Student: The target is the methylated-DNA-[protein]-cysteine S-methyltransferase DNA binding domain-containing protein from Actinomycetes.

Target sequence: MPEYAERVLGVAELIPSGRVMTYGDVAEWLAGEEPPSGEDPPGTGGRRTVGGPRQVGRVMALYGGAVPWWRVVRADGQFLPGSELRAMAHYREEGTPLREAARSAEGHVPRLDMRRARWDGSDPGAGG

Starting minibinder: SMYARMMFEKLKEFAKGYPGVNVLLKDDKLYIQAPGHPGIEFDPKDVEDAIDIVKELYKVIQQ

This is the structural model for those sequences.
Amino acid sequence: MPEYAERVLGVAELIPSGRVMTYGDVAEWLAGEEPPSGEDPPGTGGRRTVGGPRQVGRVMALYGGAVPWWRVVRADGQFLPGSELRAMAHYREEGTPLREAARSAEGHVPRLDMRRARWDGSDPGAGG
Amino acid sequence: SMYARMMFEKLKEFAKGYPGVNVLLKDDKLYIQAPGHPGIEFDPKDVEDAIDIVKELYKVIQQ
């Protein structure tokens, strides 16, 4: 498995139960992980060693089956077609904040409440 | 819509050589998934990238 892919999956494993990160959040997390290299100019460390959100998405699609893949999500909080019920089951079990669809909507699939669910890497919510 | 269908048919024909990898068309977007894996979305204009994913995902699920 490529080194980059292992790093992406490692970030997914760090996300607390009941919280999520976007694909872009994972990419930015990895950009902040500077290798122990002494060649970087001051104040620029770690900014160019990673791919973007599309590359994170590729890693999750290929290798994410063994990690909590439902915790890495789209920025708009919508679920991917084909896995909505499986993701929903995890969110309900973990207490991940959801935004209810309007009751007049025929769909059963709410979206994530990103304001509440999004983890910023600081202090995982204990009451999630 | 006609362009998305053309690209979907191209991708689906290609994926016939890679059993276990599923391809879907929904709302003019291409989706690729295998059982037990999260899916991935492509615009039809990125069908060549989708083809690469079909090949790579097949290698993963053979393990």

All the structures and binding outcomes here come from computation, not from measurement.

What does P38L do?

Tutor: Pro38, in a binder loop, rests against the target's Met60, Gly64 and Trp69. The leucine mutant ranks far worse than its parent, the starting design, and has no reliably predicted binding position. Proline's compact ring probably fits this spot while holding the loop in shape, whereas leucine reaches farther and restrains the backbone less.

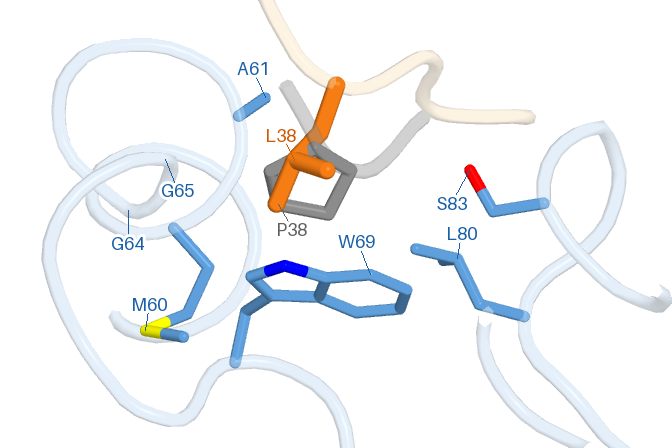
P38L near target Met60, Gly64 and Trp69, with the old side chain gray, the new one orange and target residues blue. In every panel, a dashed line is a polar contact in that particular model; only those that persist from model to model count as bonds in the text.

Student: What about L57K?

Tutor: Leu57, on the binder's second helix, lies against the target's Leu62. Lysine is predicted to impair binding severely, and the placement of the binder becomes uncertain. The two leucines likely form a close nonpolar fit that a long, charged side chain cannot reproduce.

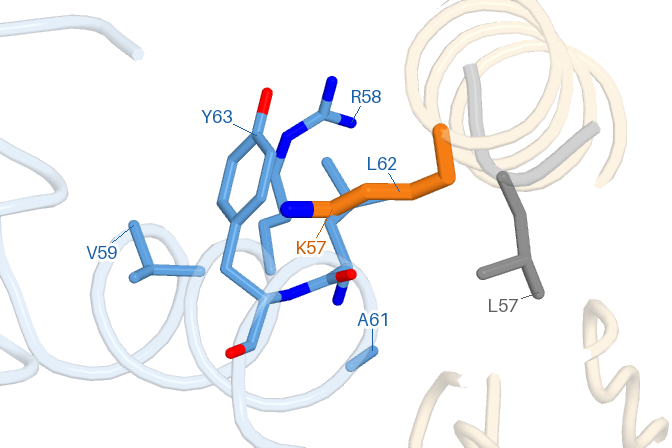
L57K, laid onto the parent's pose, near target Arg58, Ala61 and Leu62.

Student: How does I53D fare?

Tutor: Ile53, on the same binder helix, touches the target's Arg58 and Leu62. This mutant is far inferior by the score, with no dependable model of the complex. Aspartate might seem a natural partner for arginine, but the position probably needs nonpolar surface to cover Leu62 and the hydrocarbon part of Arg58.

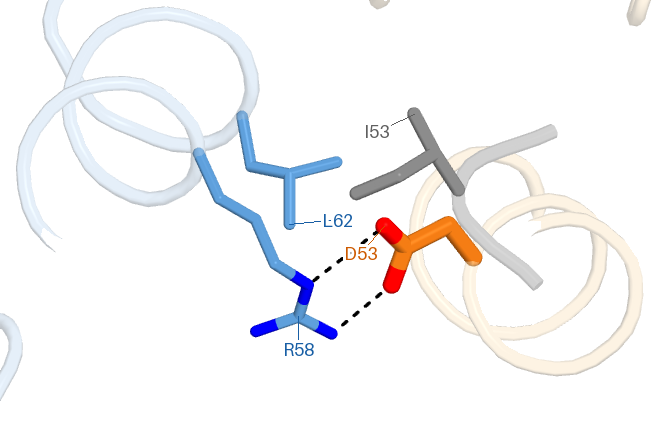
I53D beside target Arg58 and Leu62.

Student: And G39M?

Tutor: The binder's loop residue Gly39 only grazes the target's Ala61 and Leu80. With methionine the design ranks far worse, and no convincing pose emerges. Light contact need not mean spare room. The loop may lie too close to the target for a side chain, or need a backbone shape that glycine adopts most easily.

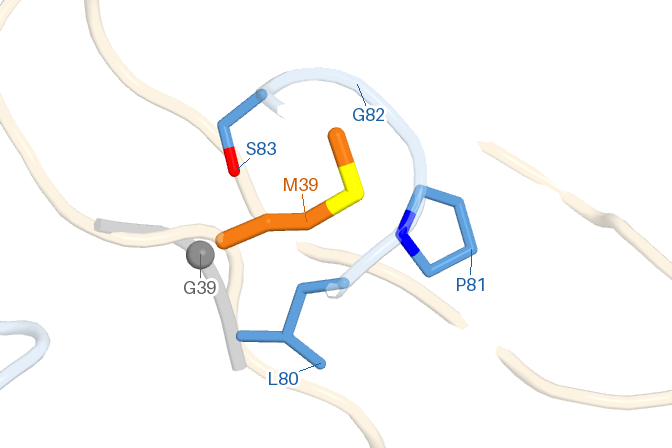
G39M, laid onto the parent's pose, near target Leu80, Pro81 and Gly82.

Student: What happens with L57F?

Tutor: The parent is still the starting design, with Leu57 against the target's Leu62. Phenylalanine ranks worse, though less drastically than lysine, and again leaves the pose in doubt. Being nonpolar is apparently not enough here. Taken together, the two replacements suggest that leucine's size and shape matter too.

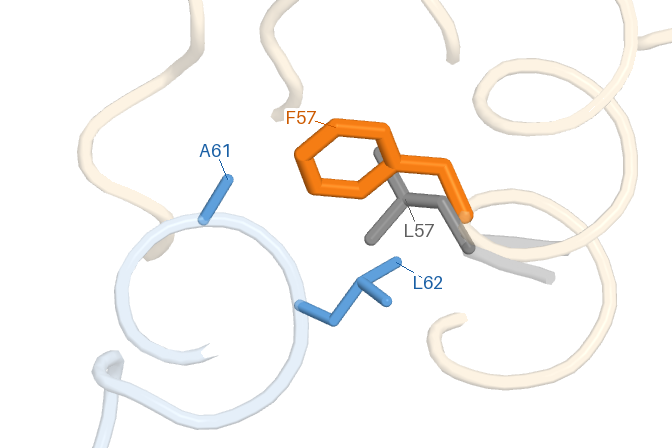
L57F next to target Ala61 and Leu62.

Student: What does I40T change?

Tutor: Ile40, on the binder's third strand, contacts Arg58 and Ala61 of a target helix. The replacement is predicted to impair binding. Threonine keeps Ala61 but loses Arg58, which gains a salt bridge with the binder's Asp49. That new pairing does not seem to make up for a smaller, more polar side chain at position 40.

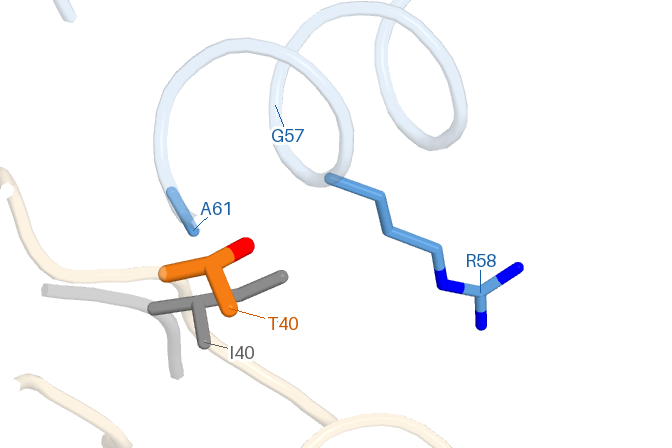
I40T facing target Gly57, Arg58 and Ala61.

Student: How about Q33L?

Tutor: Gln33, on the binder's second strand, just brushes Pro81 and Gly82 in a target loop. The mutant ranks better and becomes the parent. Leu33 settles against Gly82. Because glycine has no side chain, it leaves its backbone exposed, and a nonpolar group can plausibly cover that surface better than glutamine's amide does.

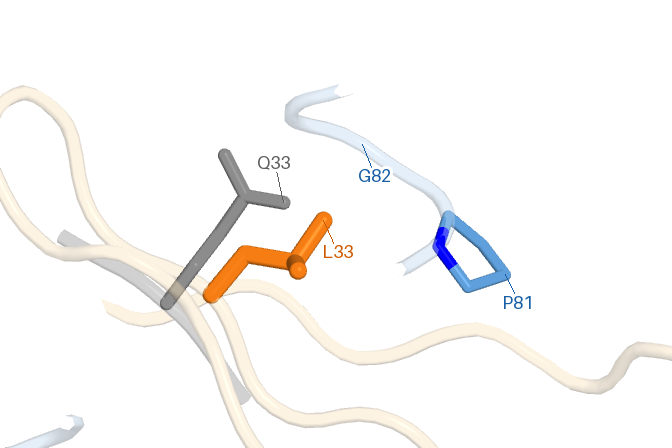
Q33L beside target Pro81 and Gly82.

Student: What comes of adding I51M?

Tutor: Ile51 belongs to the binder's second helix and has no consistent contact with the target. The mutant ranks about level with the parent, so the replacement is not kept. Methionine makes no lasting contact either, and exchanging one nonpolar residue for another probably leaves the interface undisturbed.

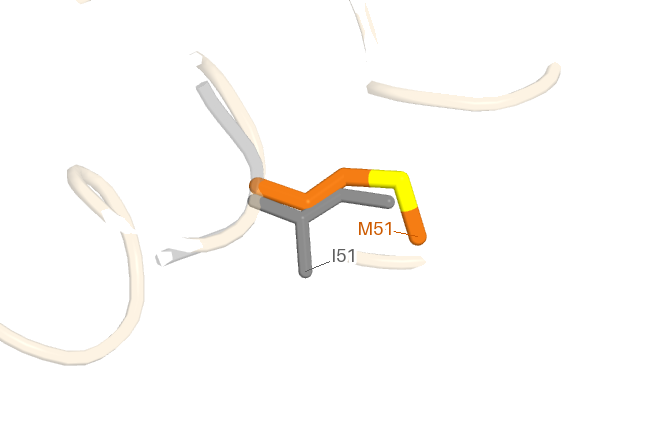
I51M, with no target residue close enough to be drawn.

Student: And D46W?

Tutor: Asp46, in a binder loop, also lacks a regular partner on the target. Tryptophan is inferior by the score, even though it reaches the target's Arg54. The contacts do not explain this result, but it shows that an extra contact does not guarantee a better design.

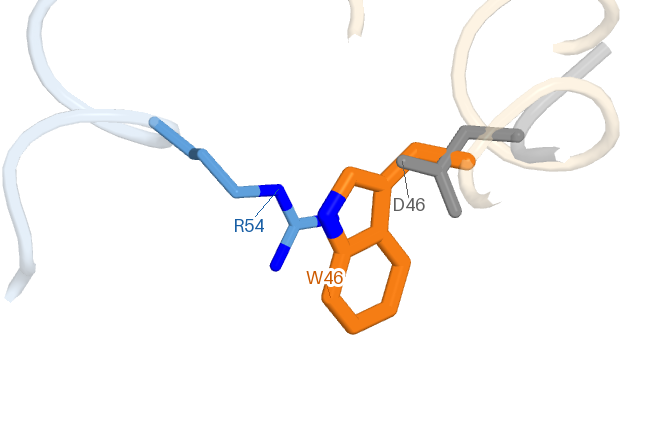
D46W near target Arg54.

Student: What is the effect of L24F?

Tutor: Leu24, on the binder's first strand, makes only glancing contact with the target's Pro81. Phenylalanine is predicted to improve binding, so the parent now carries Q33L+L24F. Phe24 lies against both Pro81 and Gly82. Aromatic rings often pair well with proline rings and exposed backbone, and this broader side chain likely covers a surface that leucine could hardly reach.

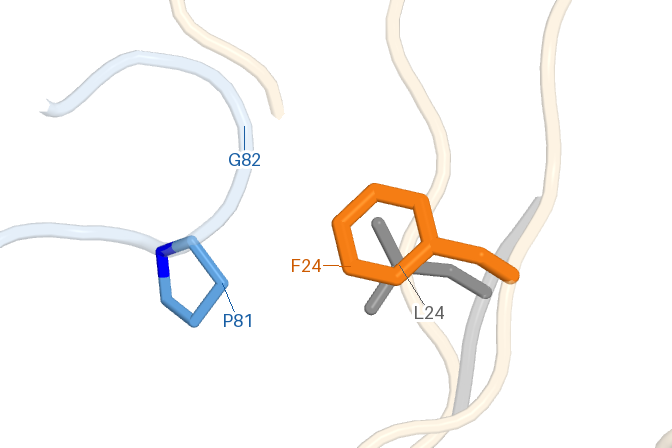
L24F beside target Pro81 and Gly82.

Student: How does G39L do on that parent?

Tutor: The binder's Gly39 still just skims the target's Ala61 and Leu80. Leucine is far inferior by the score, and the binder cannot be placed with confidence. Both a branched and an unbranched side chain have now fared badly, consistent with a need for glycine's small size or backbone freedom.

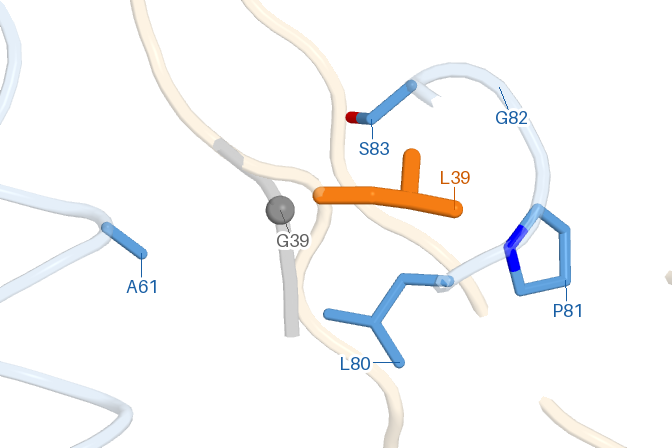
G39L near target Ala61, Leu80 and Pro81.

Student: What about P38W?

Tutor: In this parent, Pro38 nestles among the target's Met60, Ala61, Gly64 and Trp69, and its backbone forms a hydrogen bond with the target's Ser83. Tryptophan ranks far worse and gives no trustworthy pose. As with leucine, the likely trouble is extra bulk in a snug site, along with the loss of proline's hold on the loop.

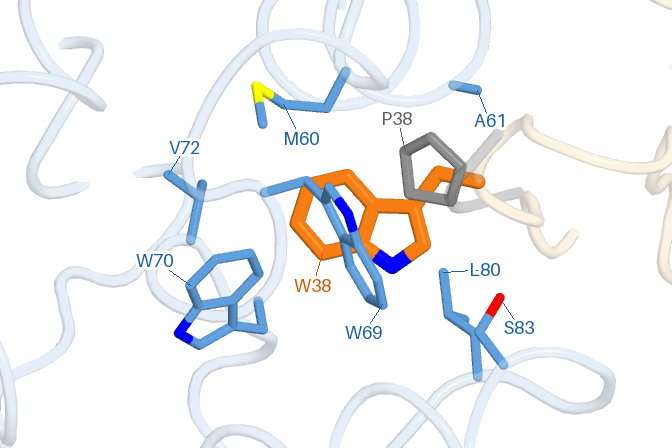
P38W among target Met60, Ala61, Trp69 and Ser83.

Student: And I53F?

Tutor: The binder's Ile53 sits against the target's Arg58 and Leu62. Phenylalanine is superior by the score and joins the parent, giving Q33L+L24F+I53F. Phe53 keeps both contacts and adds the target's Ala61, while the binder's Val60 now meets Leu62. Set beside the aspartate mutant, this suggests a site that favors nonpolar surface and has room for more than isoleucine supplies.

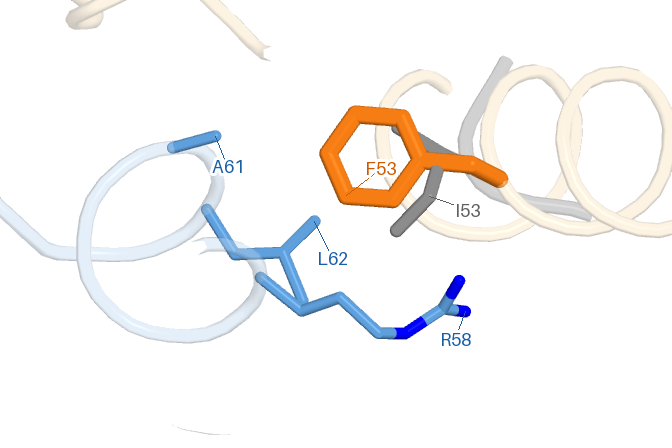
I53F against target Arg58, Ala61 and Leu62.

Student: What does E41L do?

Tutor: Glu41, on the binder's third strand, forms a salt bridge with the target's Arg74. The replacement is predicted to impair binding greatly. Leucine still touches Arg74 but cannot pair with its charge, and the binder's Phe24 loses contact with the target's Gly82. The salt bridge probably helps hold the binder's sheet in position, which simple contact cannot do.

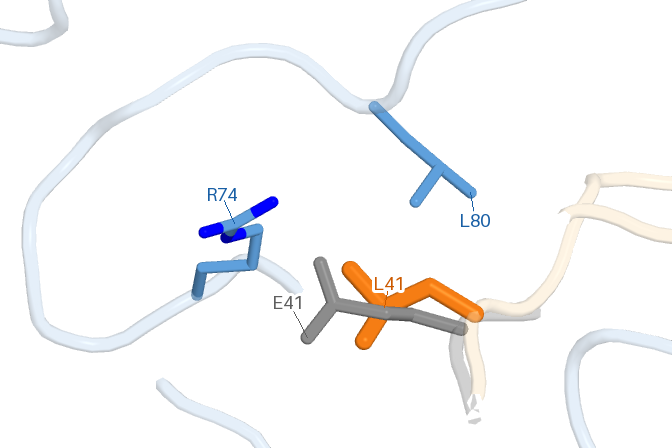
E41L near target Arg74 and Leu80.

Student: How does I40H compare with the parent?

Tutor: Ile40 of the binder covers the target's Arg58 and Ala61. The histidine mutant ranks far worse. His40 touches both residues and the target's Gly57 as well, but the binder's Pro38 comes away from the target's Gly64. A flat, polar ring may fit poorly and displace the neighboring loop. Together with threonine, it points to a preference for isoleucine's shape and nonpolar character.

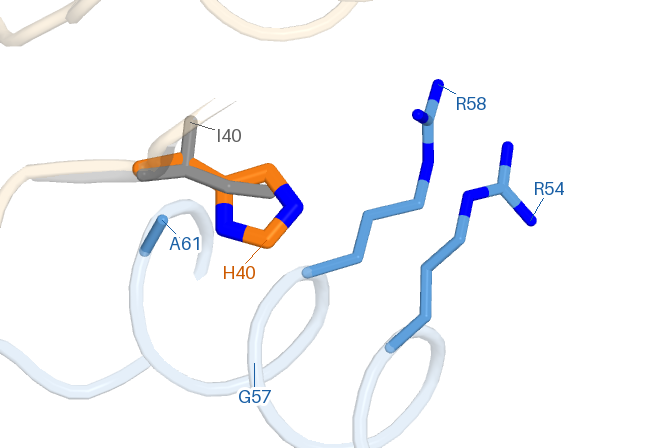
I40H facing target Gly57, Arg58 and Ala61.

Student: What happens with Y31M?

Tutor: Tyr31, on the binder's second strand, leans on the target's Pro81. Methionine is far inferior by the score. It still touches Pro81, so the contacts alone do not account for the drop. One possibility is that tyrosine's rigid ring covers the proline and supports the binder's sheet better than a flexible chain can.

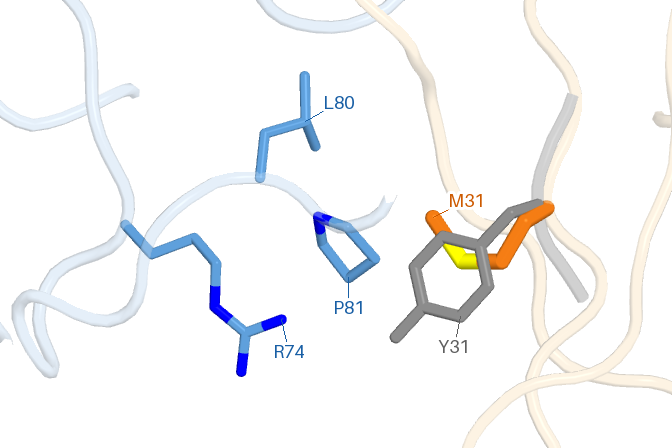
Y31M near target Arg74, Leu80 and Pro81.

Student: Which design is best overall?

Tutor: The one carrying Q33L+L24F+I53F. It ranks far better than the starting design, and its interface is predicted with confidence.

Final sequence: SMYARMMFEKLKEFAKGYPGVNVFLKDDKLYILAPGHPGIEFDPKDVEDAIDFVKELYKVIQQ

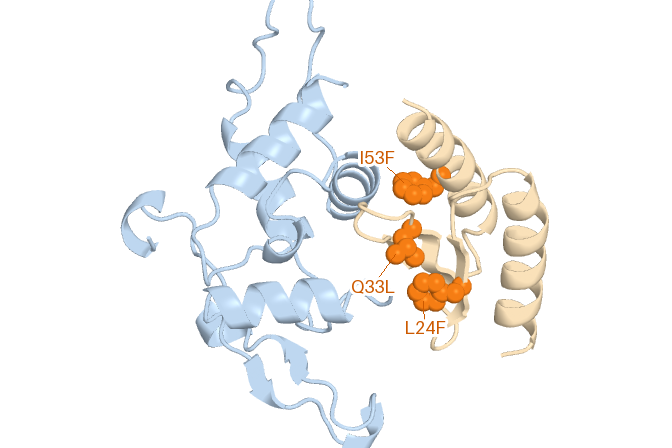
The whole final complex, with the target pale blue, the binder pale orange and the side chains that differ from the start as orange spheres.

Student: So what does this target want from a binder?

Tutor: The predictions favor nonpolar cover on two patches. One is the target helix bearing Arg58, Ala61 and Leu62, met by the binder's Ile40, Phe53 and Leu57, with Val60 alongside. Position 53 benefits from an aromatic ring, while 40 and 57 do best with their original branched side chains. The other is the target loop at Pro81 and Gly82, which favors binder rings at 24 and 31 and leucine at 33.

The binder's own loop does best with compact Pro38, near the target's Trp69, and with Gly39. Position 41 favors an acidic partner for the target's Arg74. The model also shows the binder's His37 hydrogen bonding to the backbone of target Ala61 and Leu62, and salt bridges from binder Glu56 to target Arg58 and from binder Lys26 to target Glu106, though no mutant tests these.

The predictions argue against larger side chains at binder positions 38 and 39, polar or charged ones at 40, 53 and 57, phenylalanine at 57 and tryptophan at 46, and against giving up the ring at 31 or the charge at 41. They favor well-fitting nonpolar side chains on the two patches, with the loop and the Arg74 salt bridge left intact.